# Reading a minibinder's interface with a DjlA-domain protein

The target is a co-chaperone DjlA N-terminal domain-containing protein from Paenibacillaceae, and the sequence here may be just one domain of it. The binding site is mostly helical and includes both ends of the chain.

Target sequence: MFLHFITEREHKEAFLELAHRIAKSDGFVNRNELTYLQGWMVELGLPDWRPSADVETTTADLLGSLKDERLKRIFLAEMLLLSYADGNYNDQEKAISDEMQRLFSCDDESFASFKSWVESMNKLKVEGMKLVLGV

The binder is a 92-residue miniprotein that meets this site with three helices.

Starting design: HIYIKKFRDIVRDFVSYLKDEYSEYLGVDLDEYSNISDLESLEDVNDTLTKAFSVVNNAAEAKGDIELRAILGFQYKFLISLFVRTRNLIDS

Computed backbone of the complex, before any changes:
């Protein structure tokens, strides 16, 4: 949705690394998350991207090194869109959502606005998919 | 397998759309992605979708056409979501 605003290779790689670390934080990257991550690699023009071997830089350090607050908001919006892609909100997805709010240092009002918009977008997307599939 | 046929038809129409609207403008050839009717697996259909999208998306980026990249990215995200949902329906 917003990845076309990311122009620098360093920022494209940072997005993919953050996405991979957040997905892995619950122990497994499930098949759906892997599919969406691969789609992002293609959309960013980095189909051969691989996760960093660097174990010393934390997820919070990686995000904190980004100086552009607009870039951080783009990252947050895209990752929240992934979290709701299944159309179900459960305890596992809530835990990932709460971690993202903490990780991005997003206040409650701003984060609620992101979530409300993402939920509305996913509802419209699911409705469109049902119409196209005839279900 | 009914959902595979539906997804295959959608991807065929999408590749045809990319070819008709953007191949000349972007200077790309999408003919090798047009023969989707023979593909029996959902994964092979999605691979063809992704390859066709990658060709036009990379060309749009090289041209600096930000608005086209936004359109293509939105369309691709929708189709990837459709692929995931179709795969989940078949597996359930």
């Amino acid at each position: 949705m917003f990845l076309h605003f990311i122009t620098e290779r360093e920022h494209k790689e940072a997005f993919l690394e953050l996405a991979h670390r957040i997905a892995k934080s619950d122990g497994f990257v499930n098949r759906n998350e892997l599919t969406y991550l691969q789609g992002w690699m293609v959309e960013l023009g980095l189909p051969d991207w691989r996760p960093s071997a660097d174990v010393e830089t934390t997820t919070a350090d990686l995000l904190g090194s980004l100086k552009d607050e607009r870039l951080k908001r783009i990252f947050l919006a895209e990752m929240l869109l992934l979290s709701y892609a299944d159309g179900n909100y459960n305890d596992q997805e809530k835990a990932i959502s709460d971690e993202m709010q903490r990780l991005f240092s997003c206040d409650d009002e701003s984060f609620a606005s992101f979530k409300s918009w993402v939920e509305s977008m996913n509802k419209l997307k699911v409705e469109g998919m049902k119409l196209v599939l005839g279900v | 397998h009914i959902y595979i046929k539906k997804f295959r038809d959608i991807v065929r129409d999408f590749v045809s759309y990319l070819k008709d609207e953007y191949s000349e403008y972007l200077g790309v050839d999408l003919d090798e992605y047009s023969n989707i009717s023979d593909l029996e697996s959902l994964e092979d259909v999605n691979d063809t979708l992704t390859k066709a999208f990658s060709v036009v998306n990379n060309a749009a980026e090289a041209k600096g056409d930000i608005e086209l990249r936004a359109i293509l990215g939105f369309q691709y995200k929708f189709l990837i979501s459709l692929f995931v949902r179709t795969r989940n329906l078949i597996d359930s």

All structures and binding outcomes here are computed predictions, with no experimental measurements behind them. Each variant carries one binder mutation and is compared with the reference, the best design up to that point.

## Helix 2 and the end of helix 3

Variant E61Q, judged against the starting design, shows a predicted loss in affinity. The binder's E61, on helix 2, forms a salt bridge with target K12, whereas glutamine hardly reaches that lysine. The side chains are similar in size, so the missing charge is the likely cause.

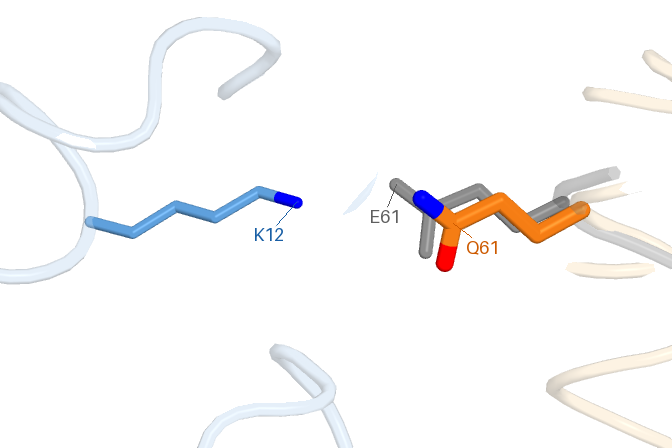
E61Q beside target K12, with the old side chain in gray, the new one in orange and the target in blue. In every panel, a dashed line is a polar contact in that particular model; the text goes by what most predictions agree on, which may be fewer bonds.

Next is R85Y, and the result is a tighter predicted binder than the reference. On helix 3, the arginine rests against target M129 alone, while tyrosine also reaches K130 and L133. Its broad ring probably suits these hydrophobic side chains and the lysine's carbon stem. R85Y is carried forward.

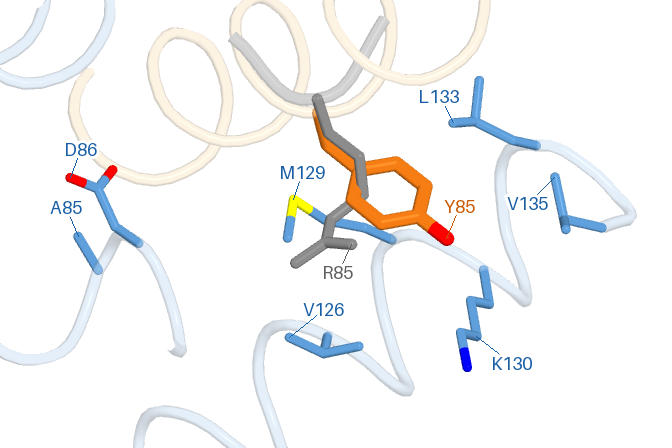
R85Y among target residues including M129, K130 and L133.

With the new reference as the baseline, N88E keeps predicted affinity about level. The asparagine on helix 3 only brushes target N32, and glutamate forms a hydrogen bond with it. That bond may do little more than replace bonds to water. The binder keeps N88.

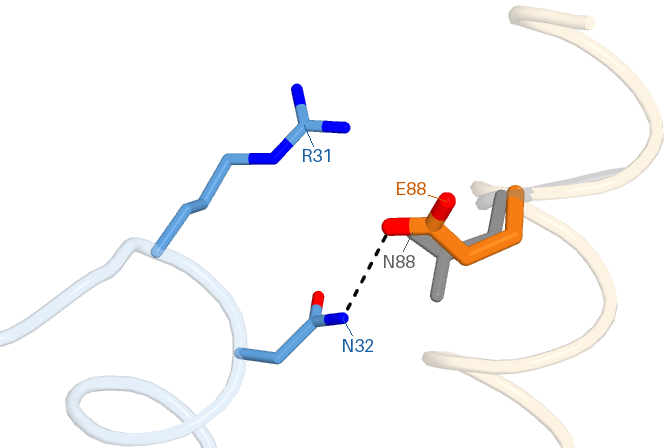
N88E with target R31 and N32.

The thing to know about R87E is that it weakens the modelled interaction. The binder's R87, on helix 3, lies against target R31 despite their shared positive charge, and hydrogen-bonds to target N32 and T35. Glutamate gains a salt bridge with R31 but gives up the packing and both bonds, apparently a poor exchange.

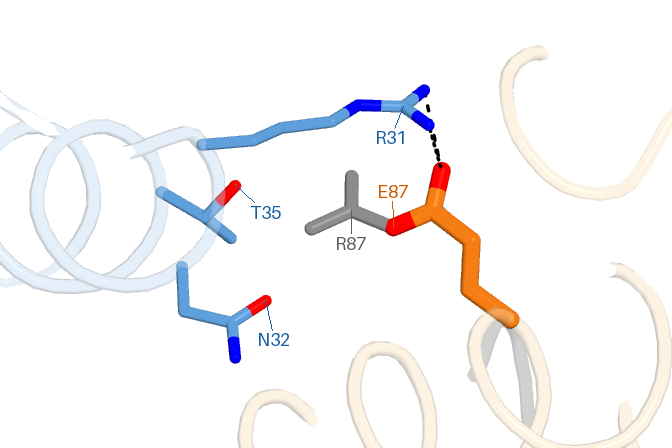
R87E with target R31, N32 and T35.

## Helix 1 and the length of helix 3

Variant Y3L brings essentially no change in predicted affinity. On helix 1, the tyrosine leans on V135, the target's last residue, while leucine only grazes target L133 and V135. A close approach between two positive charges, binder R69 and target K12, also disappears. The reference retains Y3.

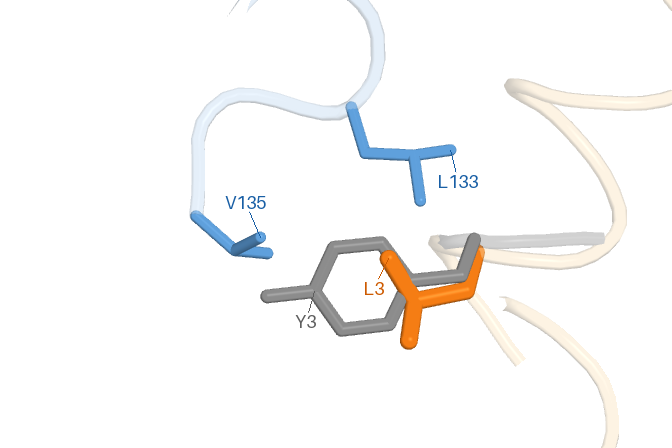
Y3L near target L133 and V135.

With Y76Q, the design is predicted to bind far more loosely than the reference. The tyrosine on helix 3 covers target G39 and V42. Glutamine instead hydrogen-bonds to the G39 backbone, while binder I80 gains contact with that glycine and binder F53 loses its hold on target V42 and E43. Having no side chain, glycine leaves a hollow on a helix, which a ring plausibly fills better than a slim polar group.

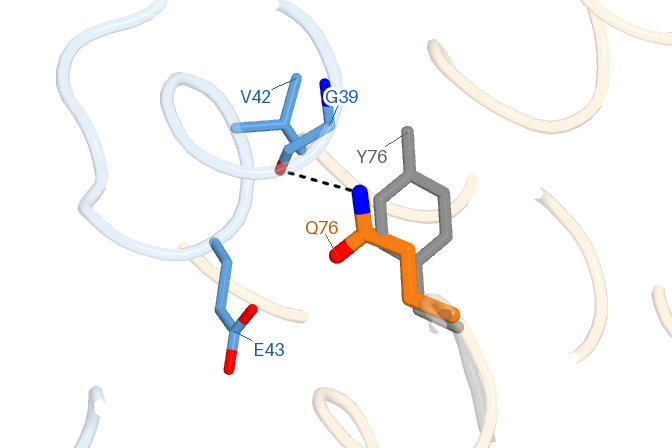
Y76Q with target G39, V42 and E43.

Relative to the reference, N88D leaves expected affinity near baseline. Where asparagine skims target N32, aspartate hydrogen-bonds to it and adds a salt bridge with target R31. The cost of pulling charged groups out of water may cancel the benefit, and the mutation is not kept.

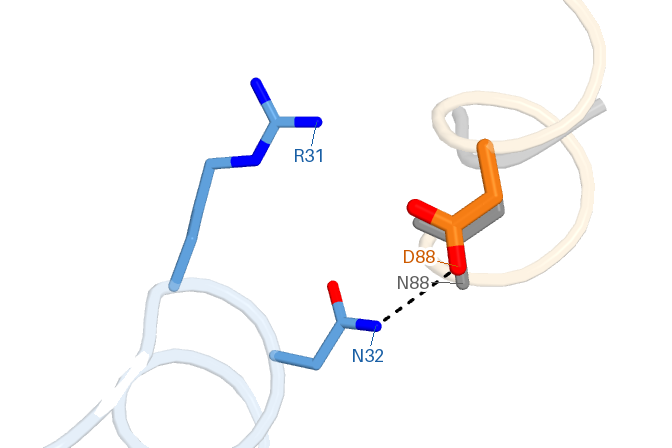
N88D beside target R31 and N32.

What R87L does is weaken the predicted interaction. Leucine removes the like-charge pairing with target R31, but it scarcely contacts that residue and cannot hydrogen-bond to target N32 or T35. Together with R87E, this suggests that arginine's reach and hydrogen bonds outweigh the repulsion.

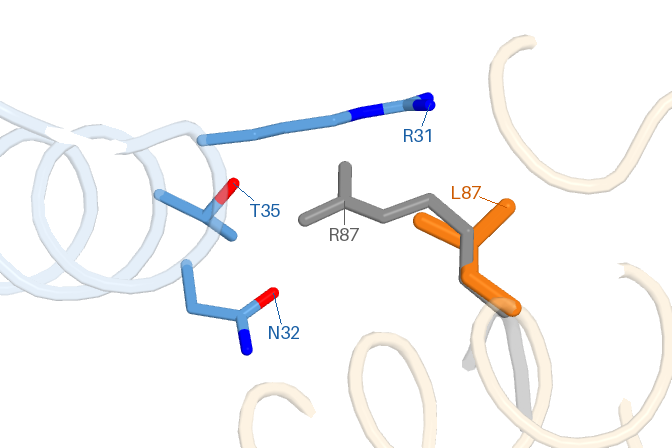
R87L alongside target R31, N32 and T35.

## Helix 2 and the middle of helix 3

Variant F53D shows a large loss in computed affinity. The phenylalanine on helix 2 sits against target V42 and E43, and aspartate keeps only a faint contact with V42. Losing the ring probably costs hydrophobic packing, and placing a negative charge near E43 may add to the penalty.

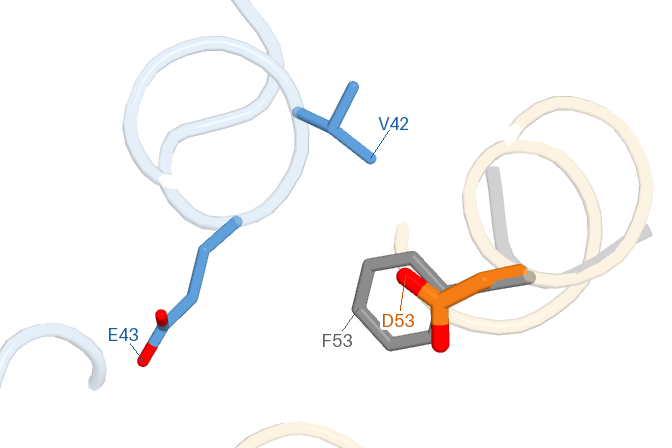
F53D with target V42 and E43.

The S81D design is predicted to bind about as tightly as the reference. Serine, on helix 3, touches target K125, and aspartate adds a salt bridge to it plus a hydrogen bond to target Y36. Meanwhile, binder Y76 loses contact with target V42, which may offset those additions. S81 stays.

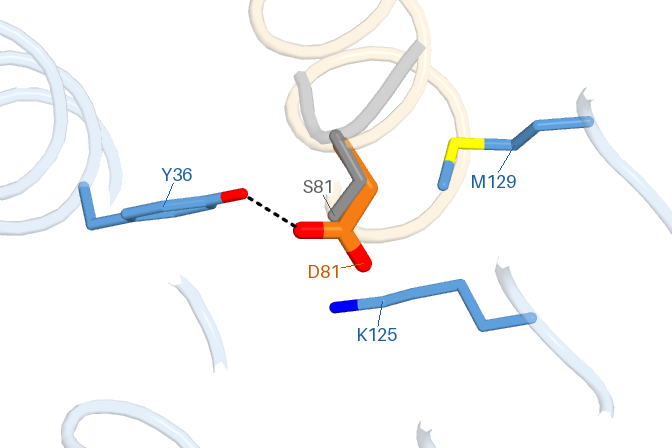
S81D among target Y36, K125 and M129.

Against the same reference, F53H lowers predicted affinity. Histidine makes only glancing contact with target V42, where phenylalanine packs against both V42 and E43. The loss is smaller than with aspartate, consistent with a site that prefers a nonpolar ring and tolerates a polar ring better than a short acid.

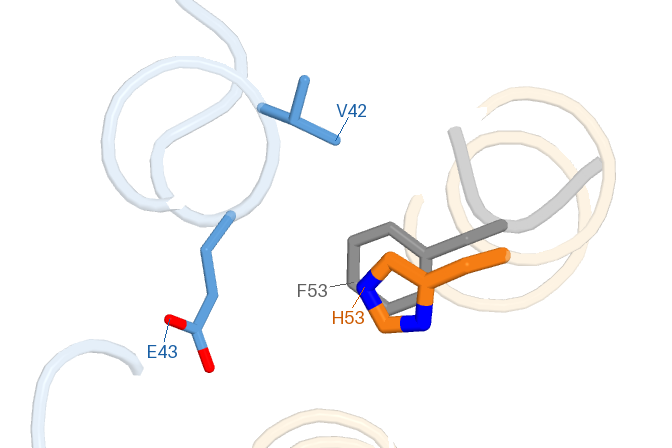
F53H beside target V42 and E43.

The effect of K77E is to strengthen the modelled interaction. The lysine on helix 3 touches target M1 and forms salt bridges with target E43 and E78. Glutamate hydrogen-bonds to the M1 backbone and rests against E43, bringing its negative charge close to both acids. Elsewhere, binder R69 no longer sits close to target K12, and binder Y76 loses contact with target V42.

The backbone bond and the eased repulsion at target K12 may help, but the contacts do not readily explain a gain after trading salt bridges for like charges. K77E joins R85Y in the reference.

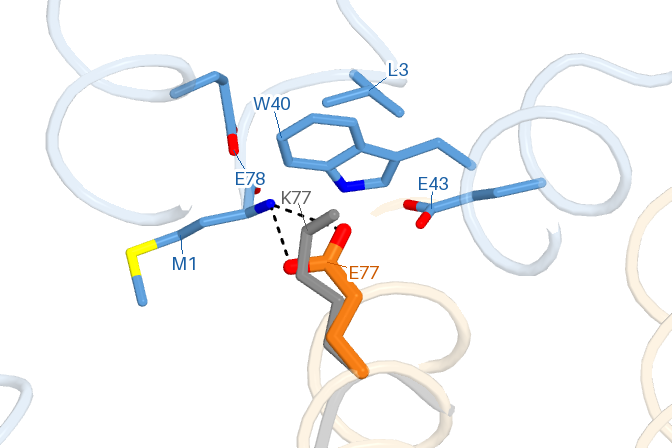
K77E with target M1, L3, W40, E43 and E78.

## Along the binding face of helix 3

Variant Y85D, set against this updated reference, shows a predicted loss in affinity. Aspartate keeps the contact with target M129 but loses K130 and L133. Other contacts go too: binder I10 with target V132, and binder F78 and S81 with target K125. As with arginine, touching M129 alone seems less useful than covering the wider patch.

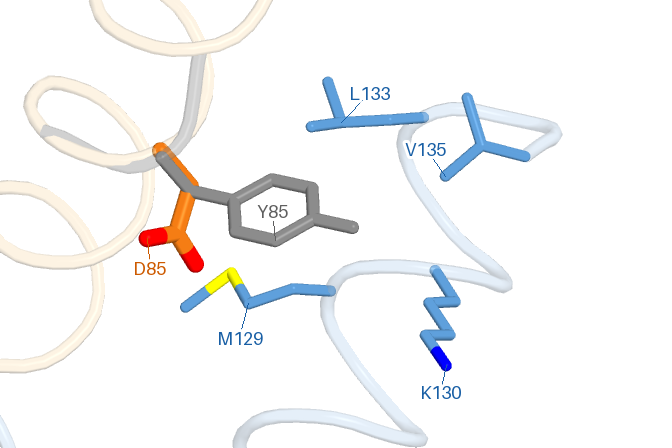
Y85D with target M129, K130, L133 and V135.

N88Q yields a design expected to bind about as tightly as the reference. Asparagine now brushes target R31 and N32, and glutamine brushes only N32, while binder R87 picks up a hydrogen bond to that same residue. Position 88 appears indifferent among the polar side chains tried, so it remains asparagine.

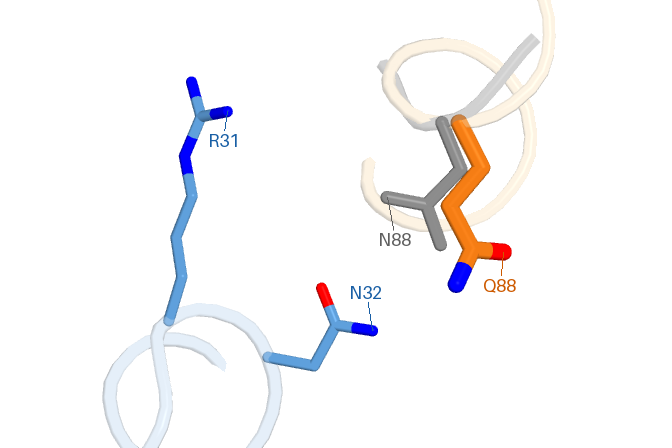
N88Q near target R31 and N32.

Compared with the reference, F78L holds predicted affinity roughly steady. Phenylalanine contacts target K125 and M129, while leucine keeps only K125. A smaller hydrophobic side chain may suffice because binder L82 and Y85 also cover M129. The reference keeps F78.

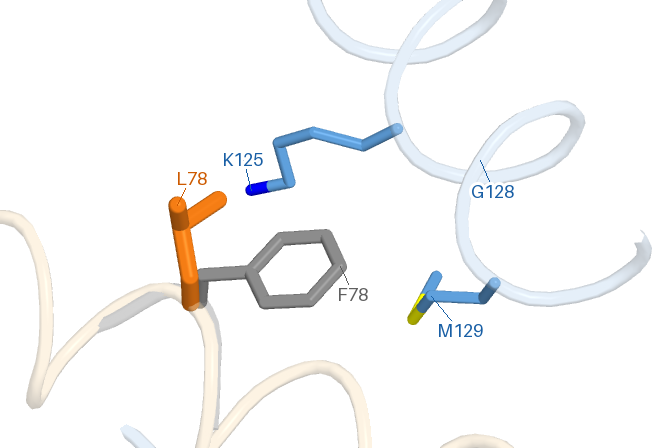
F78L with target K125, G128 and M129.

The main point about Y76K is that it greatly weakens the predicted interaction. Lysine abandons the tyrosine's contact with target G39 to lie against target E43 and form a salt bridge, while binder E77 loses its packing on E43. In this reference Y76 already lacks its contact with target V42, which points to the ring's fit over the glycine as the important feature.

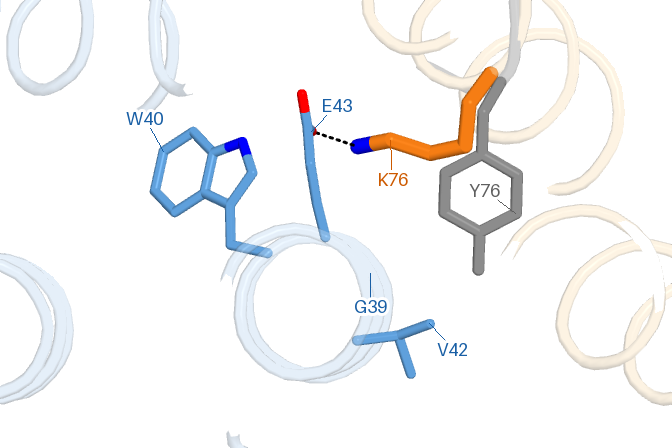
Y76K with target G39, W40, V42 and E43.

## The ends of the binder chain

Variant Y3S shows no appreciable change in computed affinity. Serine gives up the tyrosine's contact with target V135 and finds no lasting partner, and binder F78 slips off target K125. Neither contact appears essential, and the reference is unchanged.

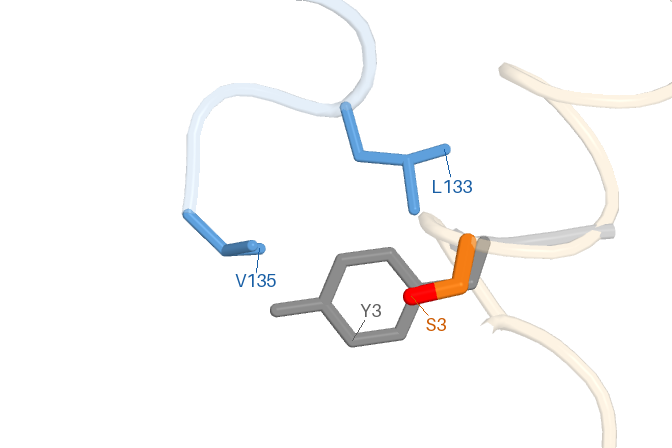
Y3S with target L133 and V135.

With D91N, the binder is predicted to hold the target about as tightly as the reference does. The aspartate at the end of helix 3 forms a salt bridge with target R31, which asparagine only skims. Water may screen this peripheral charge pair enough that it adds little. D91 is retained.

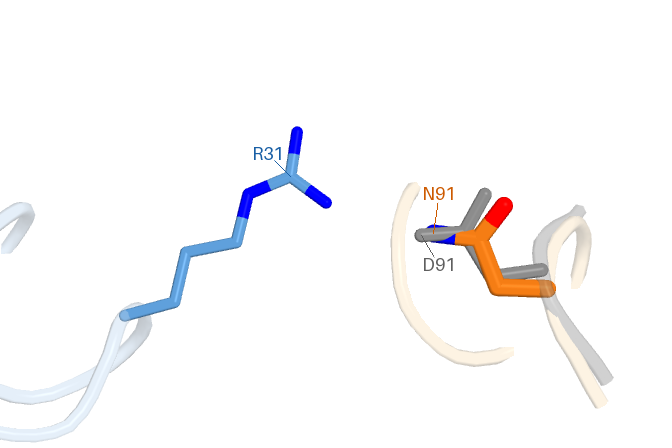
D91N beside target R31.

Taking the reference as the baseline, Y3V keeps modelled affinity about the same and is not adopted. Valine replaces the tyrosine's packing on target V135 with slight contacts to L133 and V135. Since leucine and serine fare similarly, this position probably contributes little.

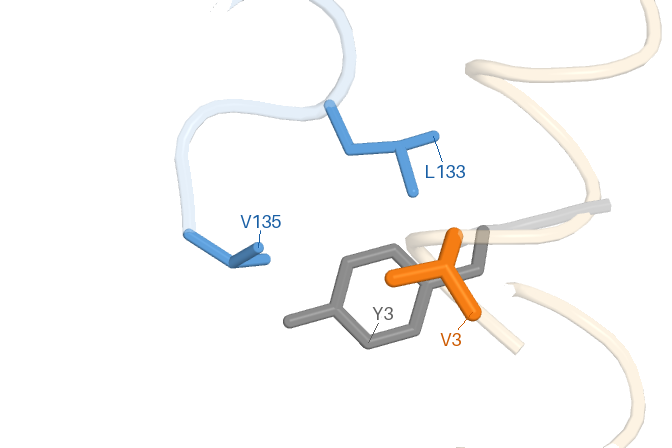
Y3V near target L133 and V135.

## The whole interface

The best design overall is R85Y/K77E. It is predicted to bind far better than the starting design, and its interface is modelled with confidence.

Final design: HIYIKKFRDIVRDFVSYLKDEYSEYLGVDLDEYSNISDLESLEDVNDTLTKAFSVVNNAAEAKGDIELRAILGFQYEFLISLFVYTRNLIDS

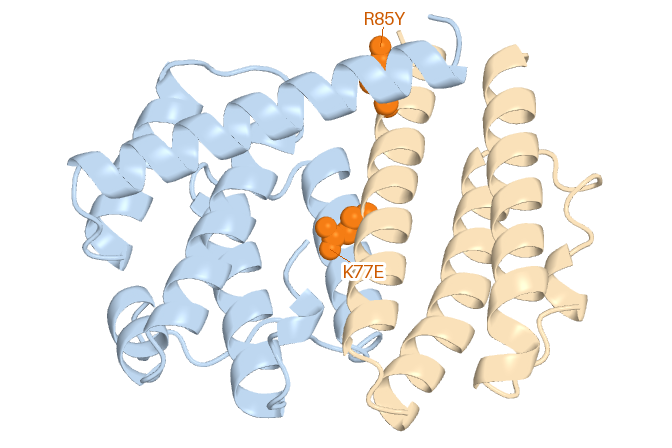
The final complex, with the target in pale blue, the binder in pale orange and the R85Y/K77E side chains as orange spheres.

The predictions favor aromatic rings at three binder positions: F53 against target V42 and E43, Y76 over target G39, and Y85 across target M129, K130 and L133. Among polar residues, they favor binder E61 paired with target K12, and the long, hydrogen-bonding R87 near target T35. They also prefer glutamate to lysine at binder position 77, beside target M1, though the reason is uncertain.

Binder positions 3, 78, 81, 88 and 91 tolerate the substitutions tried, and extra salt bridges from 81 or 88 bring no predicted gain. The changes to avoid are neutralizing E61, shortening R87 to glutamate or leucine, and replacing the three rings with polar or charged side chains. At positions 53 and 76 that can be especially costly in the predictions, and at 76 neither a new hydrogen bond nor a new salt bridge makes up for the missing ring.